# Side-chain swaps in a nanobody against a bacterial metal-dependent hydrolase

The target, a bacterial metal-dependent hydrolase: MRLFVILMMTLMSFSSLNAKNETYVSDTFKTKHNREVKITFIKHGSLQIAYDNLLIQVDPVSMFADYSTFPKADVILITHEHEDHLDPKAIDALTKEKTVLVMNESSAKKSGNAKAKIMKNGDKMELPNQITLEAVPAYNTTPGREQFHPRSRDNGYILTIDGLRIYIAGDTEDIPEMKNLKNIDVAFLPVNQPYTMTVTQAAKAAKMFSPRVLYPYHFGNTDVKPLEGLLKDSGIEVRLREMQ

The starting nanobody, numbered sequentially rather than by an antibody scheme: QVQLQESGGGLVQAGGSLRLSCAASGHTSSIYAIGWFRQAPGKEREFVGAIHSRDGSTSYADSVKDRFTISRDNAKNTVYLEMNNLKPEDTAVYYCAARLTSKGYISRESSYDYWGQGTQVTVSS

All structures and binding effects here are computed predictions, not experimental findings.

## Round 1: I106Q

Does I106Q, in CDR3, make this a better or a worse binder?

Prediction: A far worse binder.

The binder's Ile106 rests against the target's Arg241. Glutamine puts a polar amide in place of a branched hydrocarbon, and the variant cannot be placed reliably on the target. The isoleucine may help support the loop. The starting design remains the incumbent.

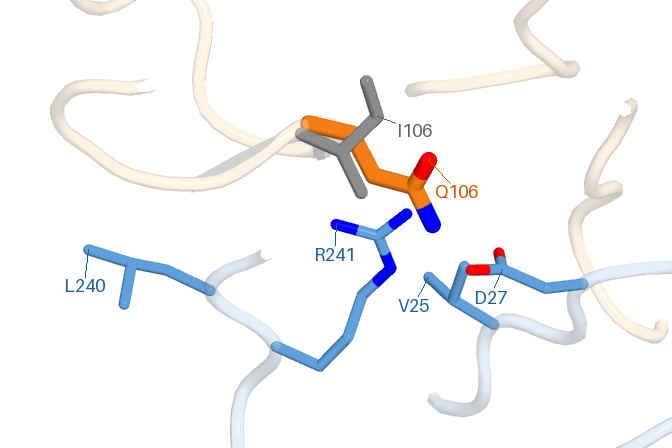
I106Q is overlaid on the earlier pose, with the old side chain gray, the new one orange, and target residues Val25, Asp27, Leu240 and Arg241 blue. The close-ups each come from a single predicted structure, whose polar contacts are dashed; some don't hold up in repeat predictions, and the text doesn't count them.

## Round 2: S59R

Is binding better after S59R, in CDR2, or not?

Prediction: Not better; it is much worse.

The binder's small Ser59 hydrogen-bonds to the target's Asp27 and Arg241. Arginine could in principle pair with that aspartate, but no dependable complex emerges. Its bulk, and a positive charge beside target Arg241, are plausible obstacles.

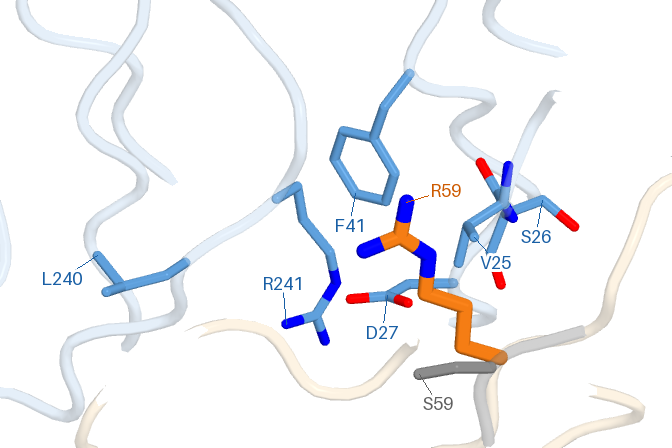
S59R is laid onto the earlier pose near target Ser26, Asp27 and Arg241.

## Round 3: H52Y and R99K

Is a variant with H52Y in CDR2 and R99K in CDR3 an improvement on the incumbent?

Prediction: Yes, a large improvement.

Like the histidine before it, binder Tyr52 lies against target Arg239 and hydrogen-bonds to target Arg241. Binder position 99 has no lasting contact either way. Elsewhere, binder Ser57 meets target Phe29, and the backbone of binder Gly104 bonds to target Glu228, while a few contacts lapse, including that of binder Phe47 with target Val25. The loops may settle more favorably, though neither swap can take sole credit. Both carry forward.

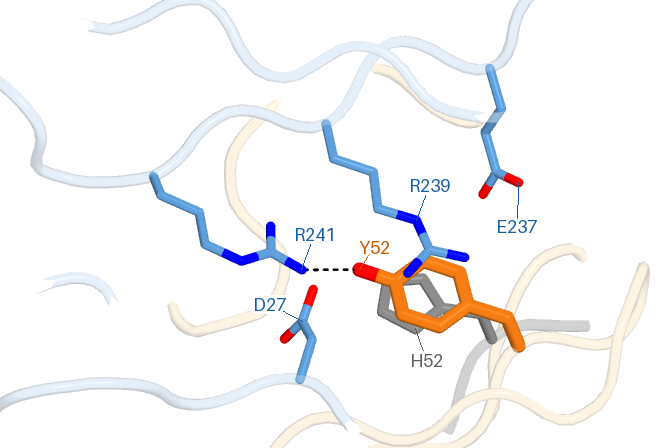
H52Y is shown with target Asp27, Glu237, Arg239 and Arg241.

## Round 4: Y52F and D55S

With Y52F and D55S in CDR2, does the nanobody bind more tightly or more loosely than the incumbent?

Prediction: Much more loosely.

Phenylalanine lacks the hydroxyl that binder Tyr52 can offer target Arg241, and serine lacks the charge with which binder Asp55 bridges target Arg212 and Arg239. The variant finds no convincing placement, and either loss could be responsible.

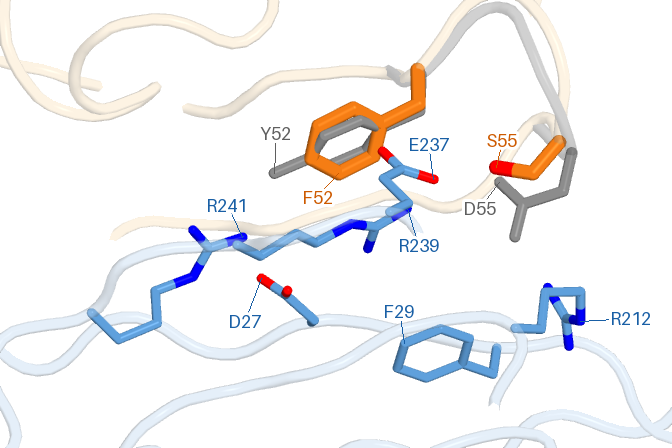
Y52F and D55S are overlaid on the earlier pose beside target Arg212, Arg239 and Arg241.

## Round 5: I34V

What should we expect from I34V, in CDR1?

Prediction: Probably about the same binding.

Neither isoleucine nor valine at binder position 34 makes steady contact with the target. Trimming one carbon while keeping a branched, nonpolar side chain appears tolerable, but the incumbent stays.

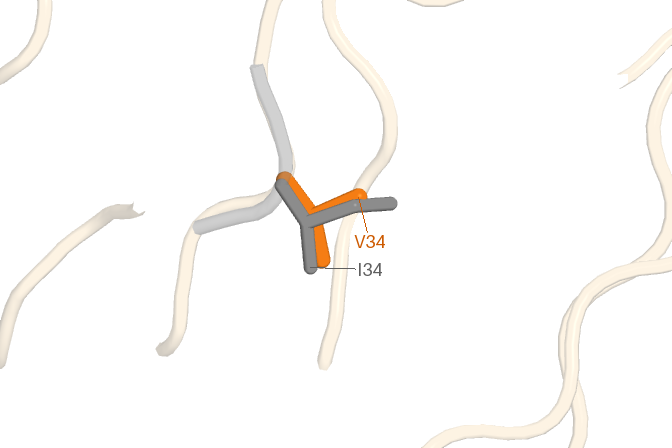
I34V is shown with no target residue close enough to draw.

## Round 6: D55L and Y105W

Do D55L in CDR2 and Y105W in CDR3 give a better or a worse binder?

Prediction: A much worse one.

Leucine cannot reproduce the salt bridges from binder Asp55 to target Arg212 and Arg239. Tryptophan enlarges the ring where binder Tyr105 nestles against target Leu240, Arg241 and Glu242. Without a trustworthy structure, lost charge and crowding both remain possible causes.

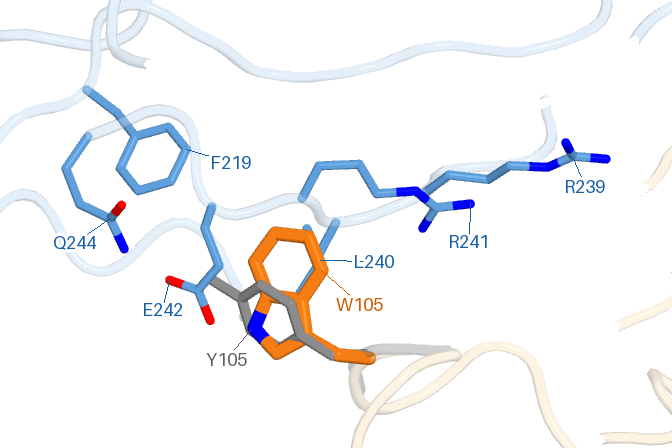
Y105W is laid onto the earlier pose among target Phe219, Leu240, Arg241 and Glu242.

## Round 7: R54P

Does binding get better after R54P, in CDR2?

Prediction: No, it gets far worse.

Binder Arg54 hydrogen-bonds to the backbone of target Gly235 and forms a salt bridge with target Glu237. Proline's side chain can do neither, and its ring restricts the backbone, which may distort CDR2. How this variant would sit on the target is unresolved.

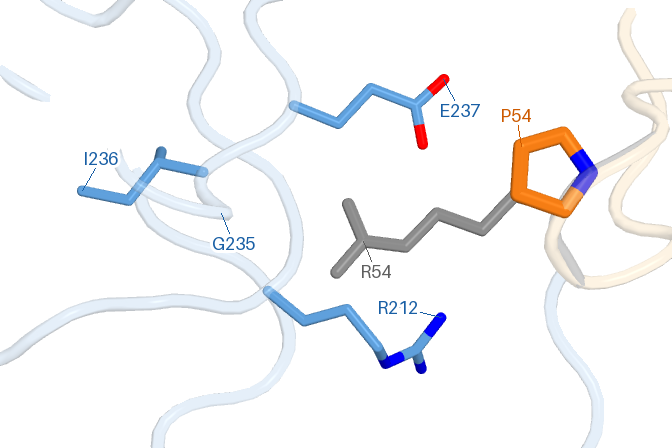
R54P is overlaid on the earlier pose near target Gly235, Ile236 and Glu237.

## Round 8: Y32N and Y105L

Do Y32N in CDR1 and Y105L in CDR3 improve on the incumbent?

Prediction: No, they are a long step backward.

Binder Tyr32 leans on target Glu237 and hydrogen-bonds to it, while binder Tyr105 covers the target from Leu240 to Glu242. Both replacements are smaller and lack a flat ring, and no reliable arrangement results. Lost surface contact at either site could explain it.

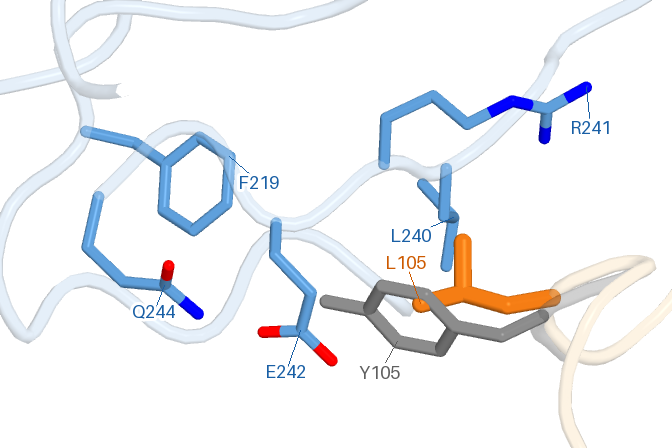
Y105L is laid onto the earlier pose beside target Leu240, Arg241 and Glu242.

## Round 9: D55E

Does D55E, in CDR2, tighten or loosen the hold on the target?

Prediction: It loosens it greatly.

Glutamate keeps the charge that pairs binder Asp55 with target Arg212 and Arg239, adding only a methylene group. Even so, the variant has no well-defined placement. This suggests that reach and geometry matter here as well as charge.

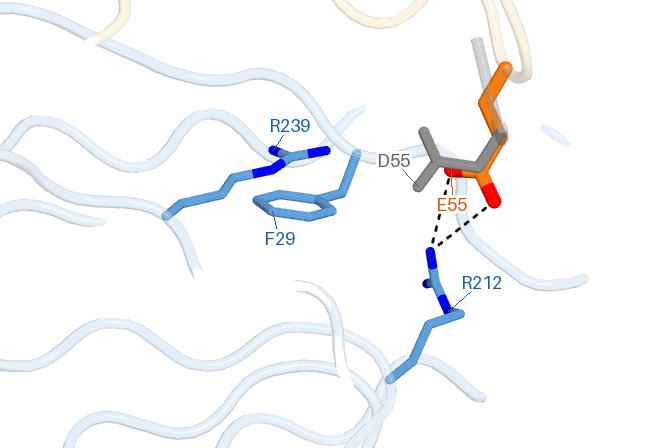
D55E is shown with target Phe29, Arg212 and Arg239.

## Round 10: R54K and K99Q

What is the expected outcome of R54K in CDR2 with K99Q in CDR3?

Prediction: Probably diminished binding.

Where binder Arg54 bonds to target Gly235 and Glu237, lysine only grazes the glutamate. Binder position 99 still has no steady partner. Binder Phe47 regains target Val25, but binder Ser57 leaves target Phe29. The lost bonds are a plausible cause, although K99Q could act indirectly.

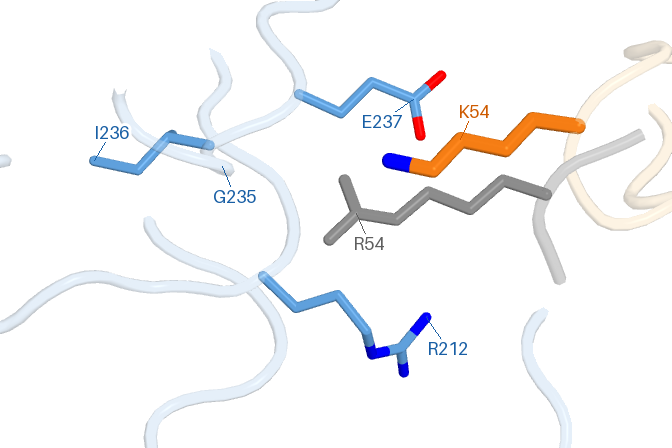
R54K appears beside target Arg212, Gly235 and Glu237.

## Round 11: Y52L and S57D

Is this a better or a worse binder with Y52L and S57D in CDR2?

Prediction: A worse binder.

Binder Asp57 forms a salt bridge with target Arg239, replacing serine's hydrogen bond there and its contact with target Phe29. Binder Leu52, however, only brushes target Glu237 and Arg239 and lacks tyrosine's bond to target Arg241. Binder Arg54 also releases target Gly235. The new charge pair apparently does not cover these losses.

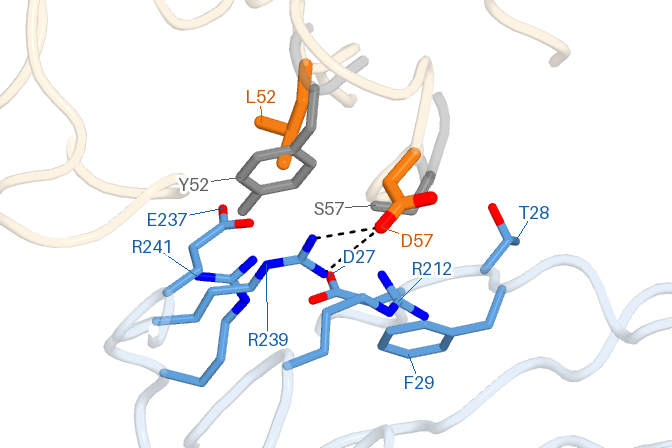
S57D and Y52L are shown with target Phe29, Glu237, Arg239 and Arg241.

## Round 12: Y52L and R54P

Is binding better after Y52L and R54P together in CDR2, or not?

Prediction: Not better; it is far worse.

Binder Leu52 reaches target Arg239 but offers no hydrogen bond to target Arg241. Binder Pro54 gives up arginine's bonds and merely skims target Glu237. Among other shifts, binder Arg108 comes close to the like-charged target Lys225. Since R54P alone fares similarly, proline may be enough to explain the drop.

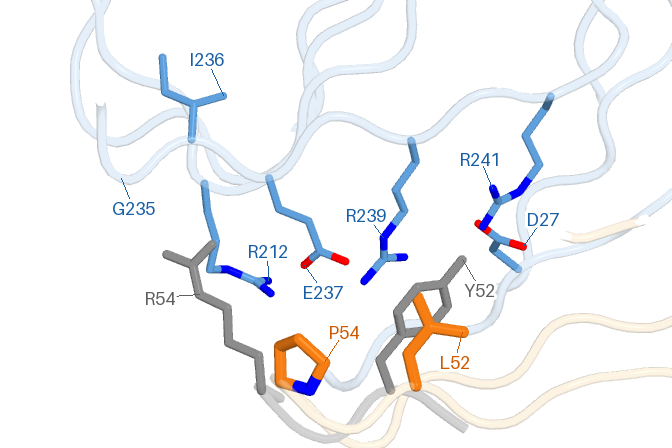
Y52L and R54P appear with target Gly235, Glu237, Arg239 and Arg241.

## Round 13: S107T

Is the S107T variant, altered in CDR3, an improvement on the incumbent?

Prediction: Yes, an improvement.

Binder Ser107 scarcely reaches target Val25, whereas threonine sits snugly against it. The added methyl group probably suits valine's nonpolar surface, and the hydroxyl is kept. Binder Ile106 loses its contact with target Arg241, so that contact alone may not explain round 1. Thr107 joins the incumbent.

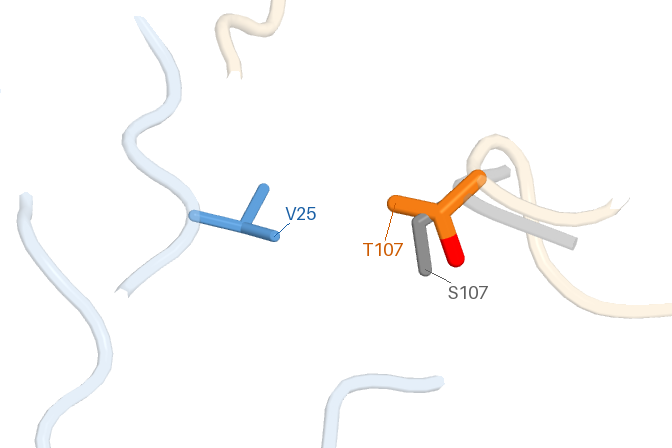
S107T is shown beside target Val25.

## Round 14: Y52W and R54S

With Y52W and R54S in CDR2, is the target held more tightly or more loosely?

Prediction: More loosely.

Binder Trp52 spreads over target Asp27, Arg239 and Arg241, and its hydrogen bond goes to target Glu237 rather than Arg241. Binder Ser54 also bonds to that glutamate, replacing arginine's salt bridge and its link to target Gly235. Broader coverage need not mean a better fit, though the two swaps are not separated here.

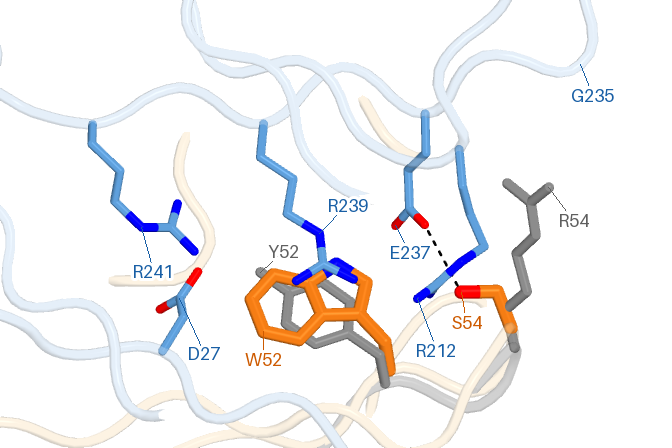
Y52W and R54S are shown among target Asp27, Glu237, Arg239 and Arg241.

## Round 15: R54S and G56D

What should we expect from R54S with G56D, both in CDR2?

Prediction: Probably improved binding.

Binder Ser54 again trades arginine's bonds for a hydrogen bond to target Glu237. Binder position 56 has no steady contact before or after, and binder Asp62 loses its backbone bond to target Tyr24, so the contacts do not explain the gain. A more negative loop may suit the nearby target Arg212 and Arg239. Because round 14 shares R54S, tryptophan looks the likelier problem there, unless G56D is compensating here. Both swaps carry forward.

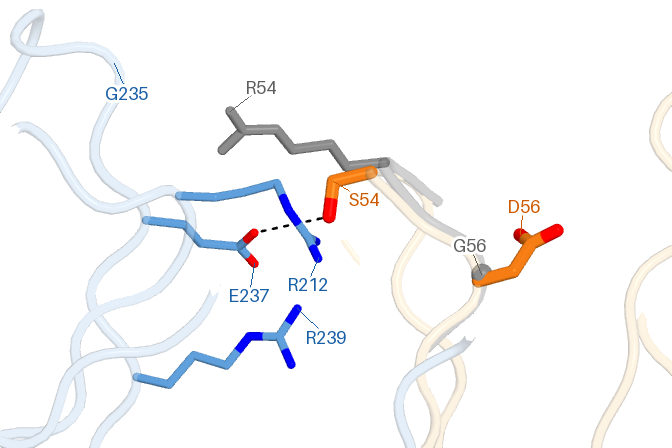
R54S and G56D appear with target Arg212, Gly235, Glu237 and Arg239.

## Round 16: S54I and Y105F

Do S54I in CDR2 and Y105F in CDR3 make a better or a worse binder?

Prediction: A far worse binder.

Each swap removes a hydroxyl: one from binder Ser54, which bonds to target Glu237, and one from binder Tyr105, which lies along target Leu240, Arg241 and Glu242. No credible complex results. Either site may need its polar group, and the incumbent stands.

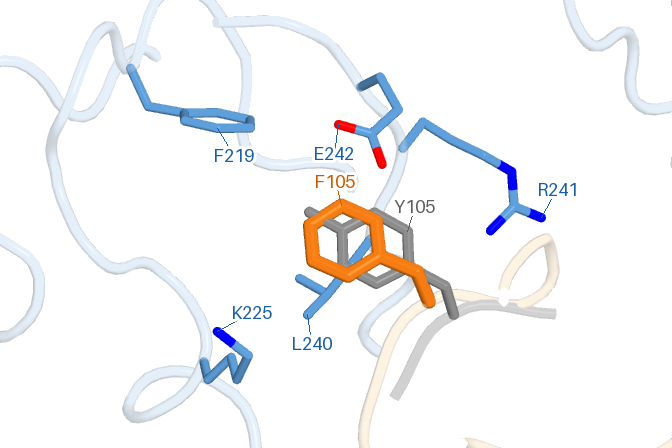
Y105F is shown with target Phe219, Lys225, Leu240, Arg241 and Glu242.

## What this target wants from a binder

The best design is the incumbent from round 15. It carries H52Y, R54S, G56D, R99K and S107T, and is predicted to bind far better than the start.

Its sequence: QVQLQESGGGLVQAGGSLRLSCAASGHTSSIYAIGWFRQAPGKEREFVGAIYSSDDSTSYADSVKDRFTISRDNAKNTVYLEMNNLKPEDTAVYYCAAKLTSKGYITRESSYDYWGQGTQVTVSS

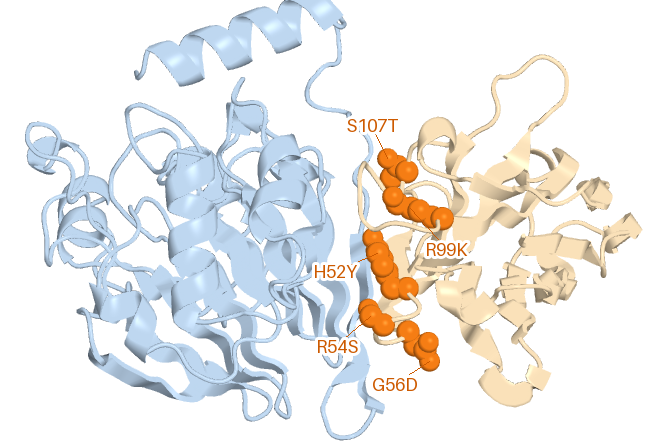
The final complex has the target in pale blue and the binder in pale orange, with side chains that differ from the start as orange spheres.

The predictions favor a CDR2 that complements the target's arginines: binder Asp55 bridging Arg212 and Arg239, and binder Tyr52 lying against Arg239 while bonding to Arg241. They favor small, polar Ser57 and Ser59 in the binder, and a hydrogen-bond donor at position 54 for target Glu237, with serine faring best when accompanied by Asp56. Binder Thr58 and Tyr60 pair backbone to backbone with target Thr28 and Ser26, though no swap tests them.

Beyond CDR2, the favored binder keeps Tyr32 on target Glu237, Tyr105 along target Leu240 to Glu242, and a nonpolar Ile106, with Thr107 against target Val25.

The predictions argue against proline at binder position 54, arginine at 59, glutamine at 106 and even glutamate at 55. Every variant replacing binder Tyr32, Tyr52 or Tyr105 also fares worse, though always with a second swap that may share the blame.